Designing an antibody Fv against MraZ

A phenylalanine on one helix of MraZ, a bacterial transcriptional regulator, marks this binding site, which otherwise abounds in charged and small polar side chains. The target comes from an unclassified Lachnospiraceae bacterium and may be one domain of the full protein. All structures and outcomes here are model predictions, and experiments might show something different.

Target sequence: MALSMFGEYFHNVDAKGRLSVPAKFRDILGSVVVISIDPDGCLRIYSSEKWDEVITRMAETIPTSTPKGRKLFRYFTSKASTCELDSQGRIIIPPSLRQHAGITKEVVVVGSGEKAEVWDKKRYEEMFADMEEDSVVSDLIEEYGLNF

Starting Fv: VH: EVQLVESGAEVKKPGASVKVSCKASGYTFAEYFIHWVRQAPGQRLEWMGWILPGYDTTKYSQKFQDRVTITRDTSASTAYMELSSLRSEDTAIYYCAREGRTKKKKGKPSKPLGLAYWGQGTLVTVSS VL: QSALTQPASVSGSPGQSITISCTGTSSDIGRYYSVSWFQQHPGKAPKLMLYDDSKRPSGVSSRFSGSKSGNTASLTISGLQAEDEADYYCSSRLVGFMTVFGGGTKLTVL

The prefixes H: and L: mark the binder's heavy and light chains, and residues without a prefix belong to the target. Numbering runs sequentially along each chain rather than by an antibody scheme. Each candidate is built from the running best and compared with it.

1. The first candidate combines L:Tyr32 to Leu with L:Phe97 to His. The tyrosine, in CDR-L1, hydrogen-bonds to the backbone of Asp27 and rests against Asp27 and Gly30. The phenylalanine, in CDR-L3, lies against Asp52 and Ile55. On the matter of this pair, predicted binding suffers. The model cannot place the binder reliably, so there are no new contacts to read, and either substitution could be responsible. The starting design remains the running best.

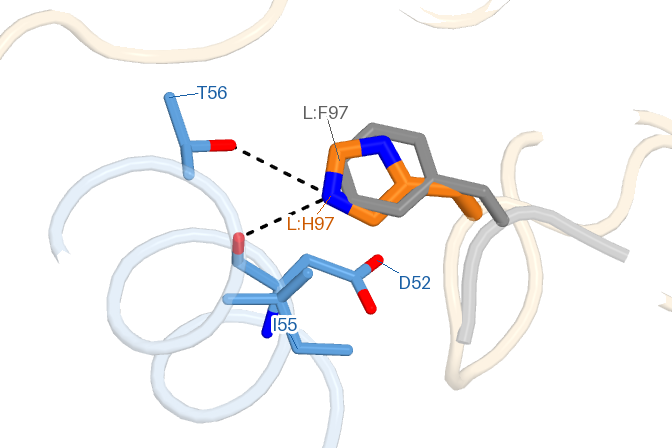
L:Phe97 to His near Asp52, Ile55 and Thr56, with the old side chain in gray, the new one in orange and target residues in blue. Dashes in these pictures mark polar contacts in a single prediction; some don't hold up in repeat predictions, and the text doesn't count them.

2. Next come H:Ala30 to Asp in CDR-H1, where the alanine only grazes Thr64, and L:Val95 to Thr in CDR-L3, where the valine sits against Ser48 and Thr82. Given both, the binder is predicted to bind the target better. H:Asp30 stays marginal, while L:Thr95 keeps the valine's contacts and adds a hydrogen bond to Ser48. Threonine offers valine's shape with a hydroxyl, which plausibly suits these polar neighbors, though neither substitution is tested alone. Elsewhere, H:Arg101 trades its salt bridge with Glu60 for a hydrogen bond to Thr56. Both substitutions are carried forward.

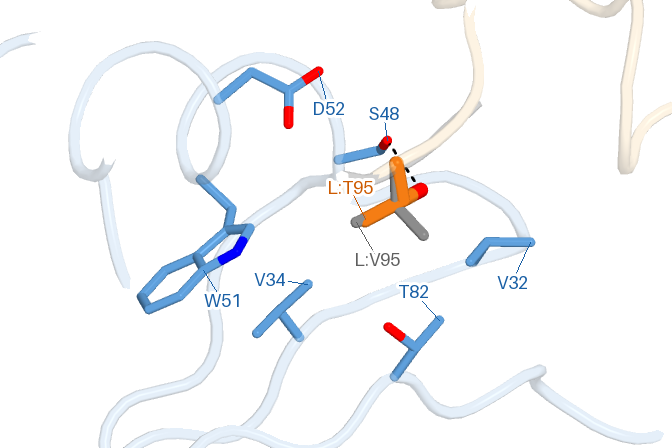
L:Val95 to Thr among Val32, Val34, Ser48, Trp51, Asp52 and Thr82.

3. H:Arg101 to Tyr replaces the CDR-H3 arginine that hydrogen-bonds to Thr56. For this variant, we'd expect binding to be weaker than the running best's. The tyrosine hardly reaches Thr56, and H:Pro109 and L:Phe97 lose contact with Glu53 and Ile55, respectively. A stiff, neutral ring is probably a poor stand-in for a flexible, positive side chain near Glu60. The arginine stays.

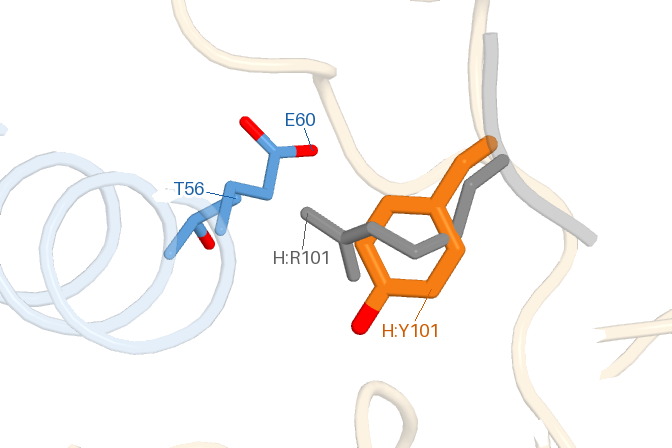
H:Arg101 to Tyr beside Thr56 and Glu60.

4. This candidate pairs H:Tyr55 to Arg with L:Tyr32 to Thr. H:Tyr55, in CDR-H2, nestles among Ala59, Ile62, Thr64, Arg70 and Phe73, hydrogen-bonding to the backbones of Ala59 and Ile62 and, through its own backbone, to Arg74. L:Tyr32 bonds to the Asp27 backbone and touches Gly30. Introduced together, the substitutions give a predicted affinity that is severely compromised, with no dependable binding geometry. A positive charge in a largely nonpolar pocket flanked by arginines is a likely cause, but the light-chain change may contribute. Both are dropped.

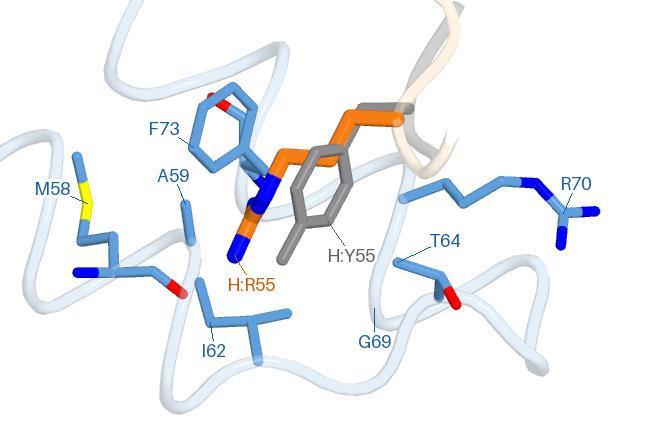
H:Tyr55 to Arg, laid onto the earlier design's pose, with Ala59, Ile62, Thr64, Arg70 and Phe73.

5. H:Pro109 to Gln alters a CDR-H3 proline lying along Glu53, Thr56 and Arg57, while L:Tyr32 to Met removes the ring that contacts Asp27 and Gly30. Here's my read on the prediction: probably no real difference in affinity. The glutamine hydrogen-bonds to Arg57 and the Glu53 backbone, but the methionine finds no lasting partner. H:Arg101 and H:Ser110 also give up hydrogen bonds, to Thr56 and Glu60. Gains and losses may cancel, and the running best is unchanged.

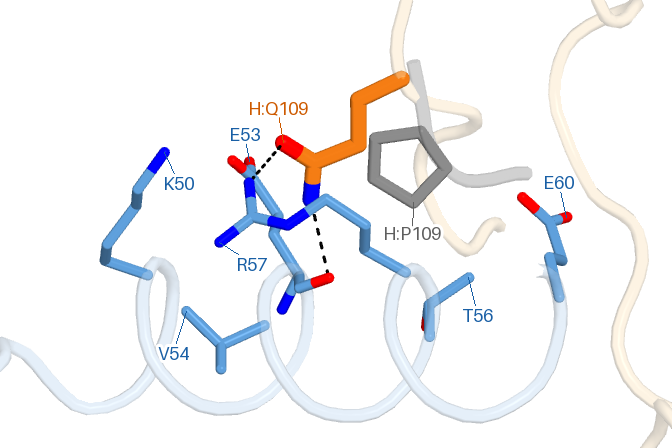
H:Pro109 to Gln near Glu53, Thr56, Arg57 and Glu60.

6. H:Asp56 to Leu changes a CDR-H2 residue in faint contact with Arg74. In this mutant, modelled target binding is diminished. The leucine is just as distant, while its neighbors H:Tyr55 and H:Thr57 lose their packing against Ile62 and Phe73, respectively. The aspartate may offer Arg74 a favorable charge even without close contact, or may help shape the loop. It is retained.

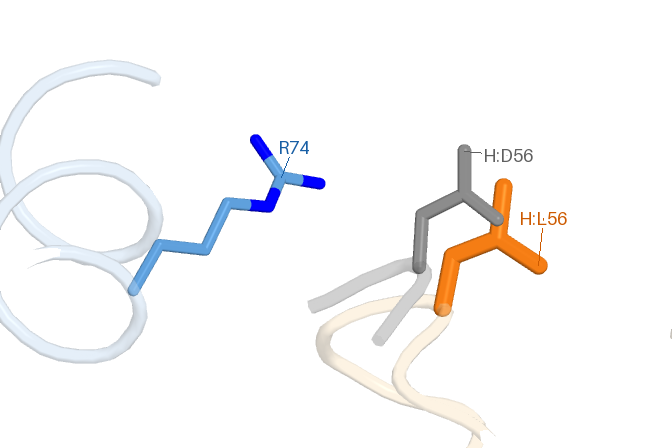
H:Asp56 to Leu beside Arg74.

7. H:Gly54 to Met adds a side chain in CDR-H2, where the glycine just brushes Thr64 and Arg70. On the matter of this substitution, computed binding suffers. The methionine only skims Ala59 and Arg70, and H:Tyr55 no longer rests on Thr64. Glycine allows backbone angles that other residues resist, so it may help seat the adjacent ring. The glycine stays.

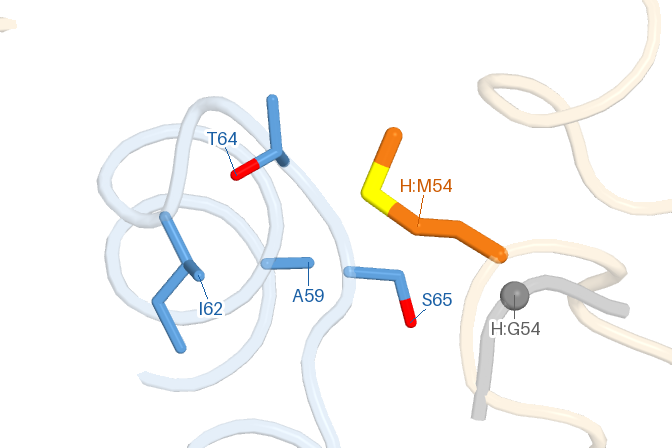
H:Gly54 to Met near Ala59, Ile62, Thr64 and Ser65.

8. H:Leu52 to Asn replaces the CDR-H2 leucine that leans on Phe73. If the binder is given this substitution, it is predicted to bind the target far worse. No trustworthy complex emerges. Leucine and asparagine are similar in size, so the likely problem is polarity: an amide makes a poor cover for the hydrophobic ring of Phe73. The leucine is kept.

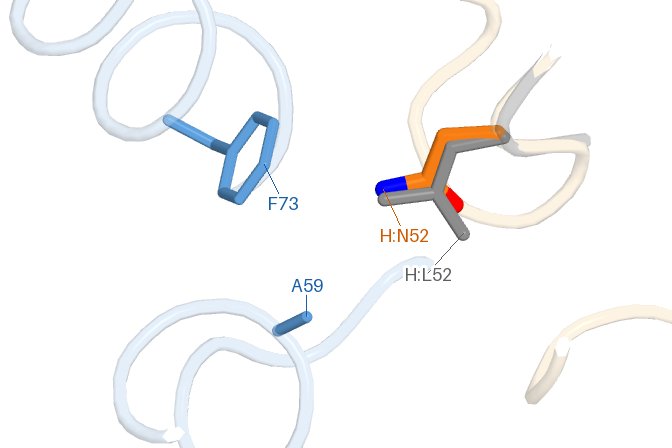
H:Leu52 to Asn, laid onto the earlier design's pose, beside Ala59 and Phe73.

9. H:Tyr55 to Asn changes the ring in the pocket between Ala59 and Phe73, and L:Thr95 to Val reverts the residue that hydrogen-bonds to Ser48 and touches Thr82. For this variant, we'd expect binding to be much weaker than the running best's. The binder's placement becomes uncertain. Because the starting design docks with that valine, suspicion falls mainly on the asparagine, which is probably too small and polar to fill the pocket. Neither is kept.

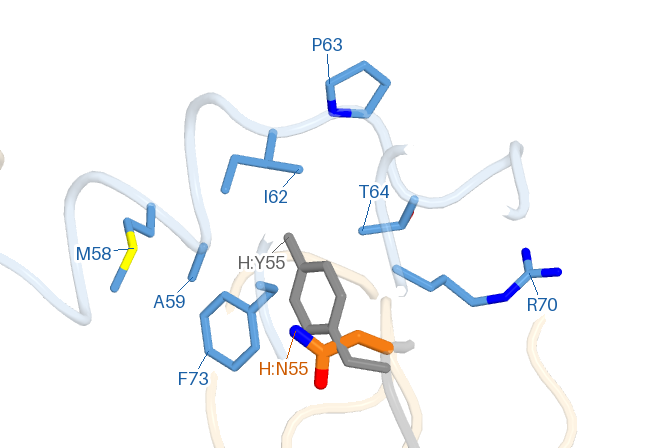
H:Tyr55 to Asn among Ala59, Ile62, Thr64, Arg70 and Phe73.

10. L:Arg93 to Leu replaces the CDR-L3 arginine that forms a salt bridge with Asp52. Introduced into the binder, it gives a modelled affinity that is compromised. The leucine scarcely meets Asp52, and several heavy-chain contacts rearrange. The simplest reading is that this carboxylate needs a long, positively charged partner. The arginine remains.

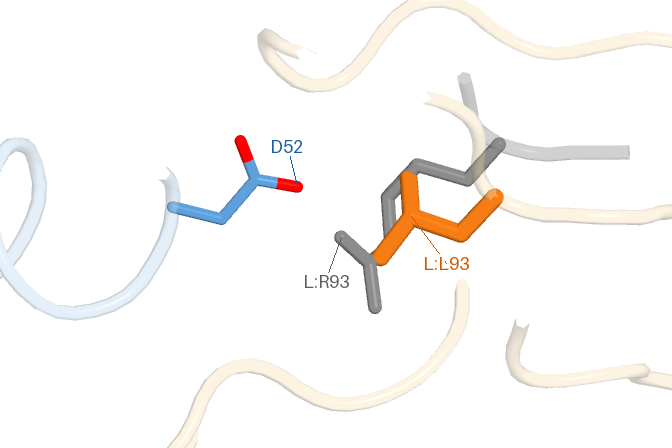
L:Arg93 to Leu opposite Asp52.

11. H:Tyr55 to Phe removes only the hydroxyl from the pocket residue, which bonds to the backbones of Ala59 and Ile62. Here's my read on the prediction: probably a gain in affinity. Those hydrogen bonds disappear, yet the ring still contacts Ala59, Ile62, Thr64, Arg70 and Phe73. Burying a hydroxyl means stripping water from it, and its bonds may not have repaid that cost. Together with the arginine and asparagine candidates, this suggests the pocket chiefly rewards a nonpolar ring. H:Phe55 joins the running best.

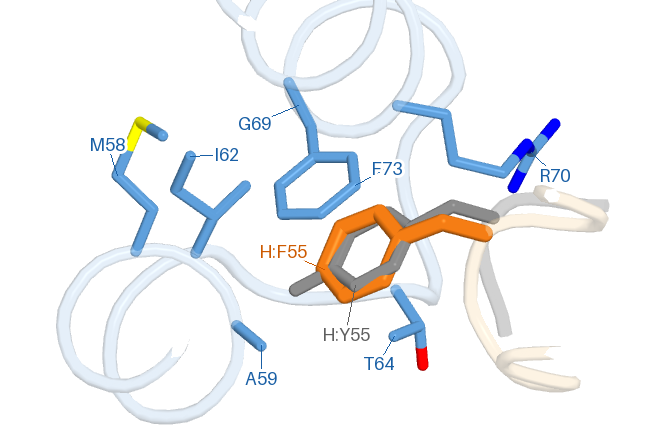
H:Tyr55 to Phe among Ala59, Ile62, Thr64, Arg70 and Phe73.

12. H:Pro109 to Leu changes the proline resting on Glu53, Thr56 and Arg57. In this mutant, predicted target binding is preserved. The leucine covers the same residues, apparently supplying a similar nonpolar surface. H:Asp56 gains a salt bridge with Arg74, among other shifts, but no overall advantage follows, and the proline stays.

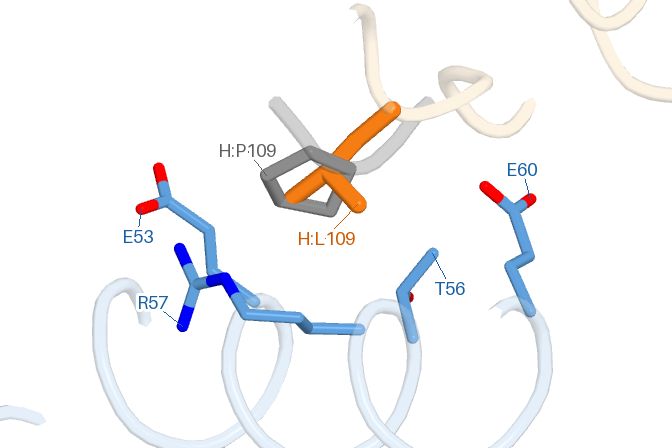
H:Pro109 to Leu near Glu53, Thr56, Arg57 and Glu60.

13. L:Tyr32 to Phe comes with L:Phe97 to Asn. The tyrosine bonds to the Asp27 backbone and touches Gly30, and the phenylalanine lies against Asp52 and Ile55. On the matter of this pair, predicted binding improves. L:Phe32 gives up the hydrogen bond but now nestles against Ile28, Leu29, Gly30 and Ser47. L:Asn97 makes no persistent contact, and L:Gly96 loses its backbone bond to Asp52. The broader packing of L:Phe32 is a plausible source of the gain, although the two substitutions are not separated. Both are carried forward.

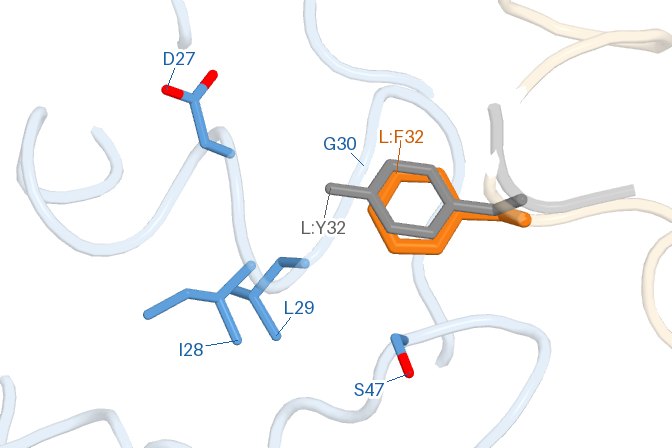
L:Tyr32 to Phe among Asp27, Ile28, Leu29, Gly30 and Ser47.

14. H:Pro112 to His alters a CDR-H3 proline at the fringe of Asp52, and L:Thr95 to His replaces the threonine that bonds to Ser48 and touches Thr82. Given both, the binder is predicted to bind the target far worse. The model settles on no clear arrangement. Histidine may crowd the space that holds valine or threonine, or losing the proline may unsettle CDR-H3. Both are discarded.

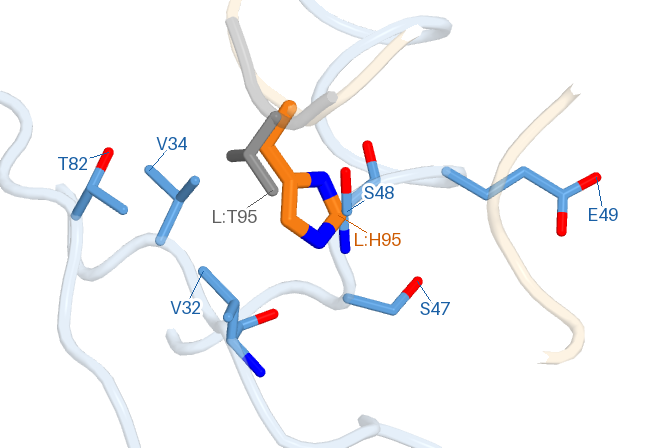
L:Thr95 to His, laid onto the earlier design's pose, near Val32, Val34, Ser48 and Thr82.

15. H:Pro109 to Leu is tried again, now alongside L:Phe32 and L:Asn97, with the proline still against Glu53, Thr56 and Arg57. For this variant, we'd expect binding to be much weaker than the running best's. The binder can no longer be positioned with any assurance, although the same substitution is neutral in candidate 12. The contacts do not explain the difference. Perhaps loop rigidity matters more once L:Phe97 is gone, but that is speculation. The proline stays.

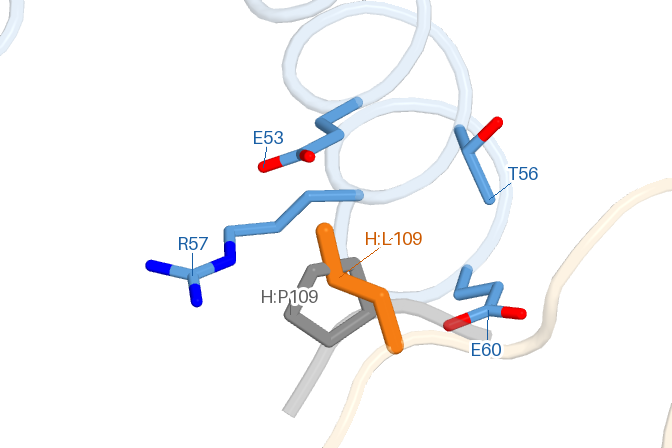
H:Pro109 to Leu beside Glu53, Thr56, Arg57 and Glu60.

The best design overall is candidate 13, which carries H:Ala30 to Asp, H:Tyr55 to Phe, L:Tyr32 to Phe, L:Val95 to Thr and L:Phe97 to Asn. It is predicted to bind far better than the starting design, though its modelled interface holds only moderate confidence.

Final Fv: VH: EVQLVESGAEVKKPGASVKVSCKASGYTFDEYFIHWVRQAPGQRLEWMGWILPGFDTTKYSQKFQDRVTITRDTSASTAYMELSSLRSEDTAIYYCAREGRTKKKKGKPSKPLGLAYWGQGTLVTVSS VL: QSALTQPASVSGSPGQSITISCTGTSSDIGRFYSVSWFQQHPGKAPKLMLYDDSKRPSGVSSRFSGSKSGNTASLTISGLQAEDEADYYCSSRLTGNMTVFGGGTKLTVL

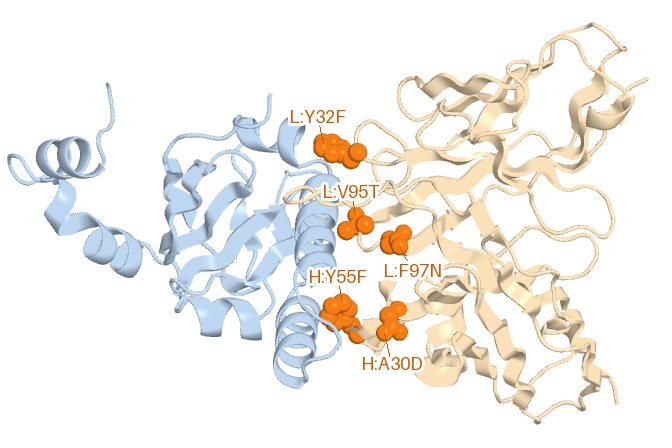
The whole final complex, with the target in pale blue, the binder in pale orange and side chains that differ from the start as orange spheres.

The predictions favor a hydrophobic anchor around Phe73, with leucine at H:52 and phenylalanine at H:55. Toward the other end of the site, they favor phenylalanine at L:32 against Ile28 and Leu29, and a compact threonine at L:95 bonding to Ser48, although each arrives with a second substitution. Between these patches, they favor arginine at L:93 for Asp52 and at H:101 for Thr56, with proline the safest choice at H:109.

They argue against polar or charged replacements at H:52 and H:55, against losing either arginine, and against large nonpolar replacements for H:Gly54 and H:Asp56. They also suggest that good ring packing can outweigh a hydrogen bond on this target, and that a substitution tolerated in one background needs checking again in the next.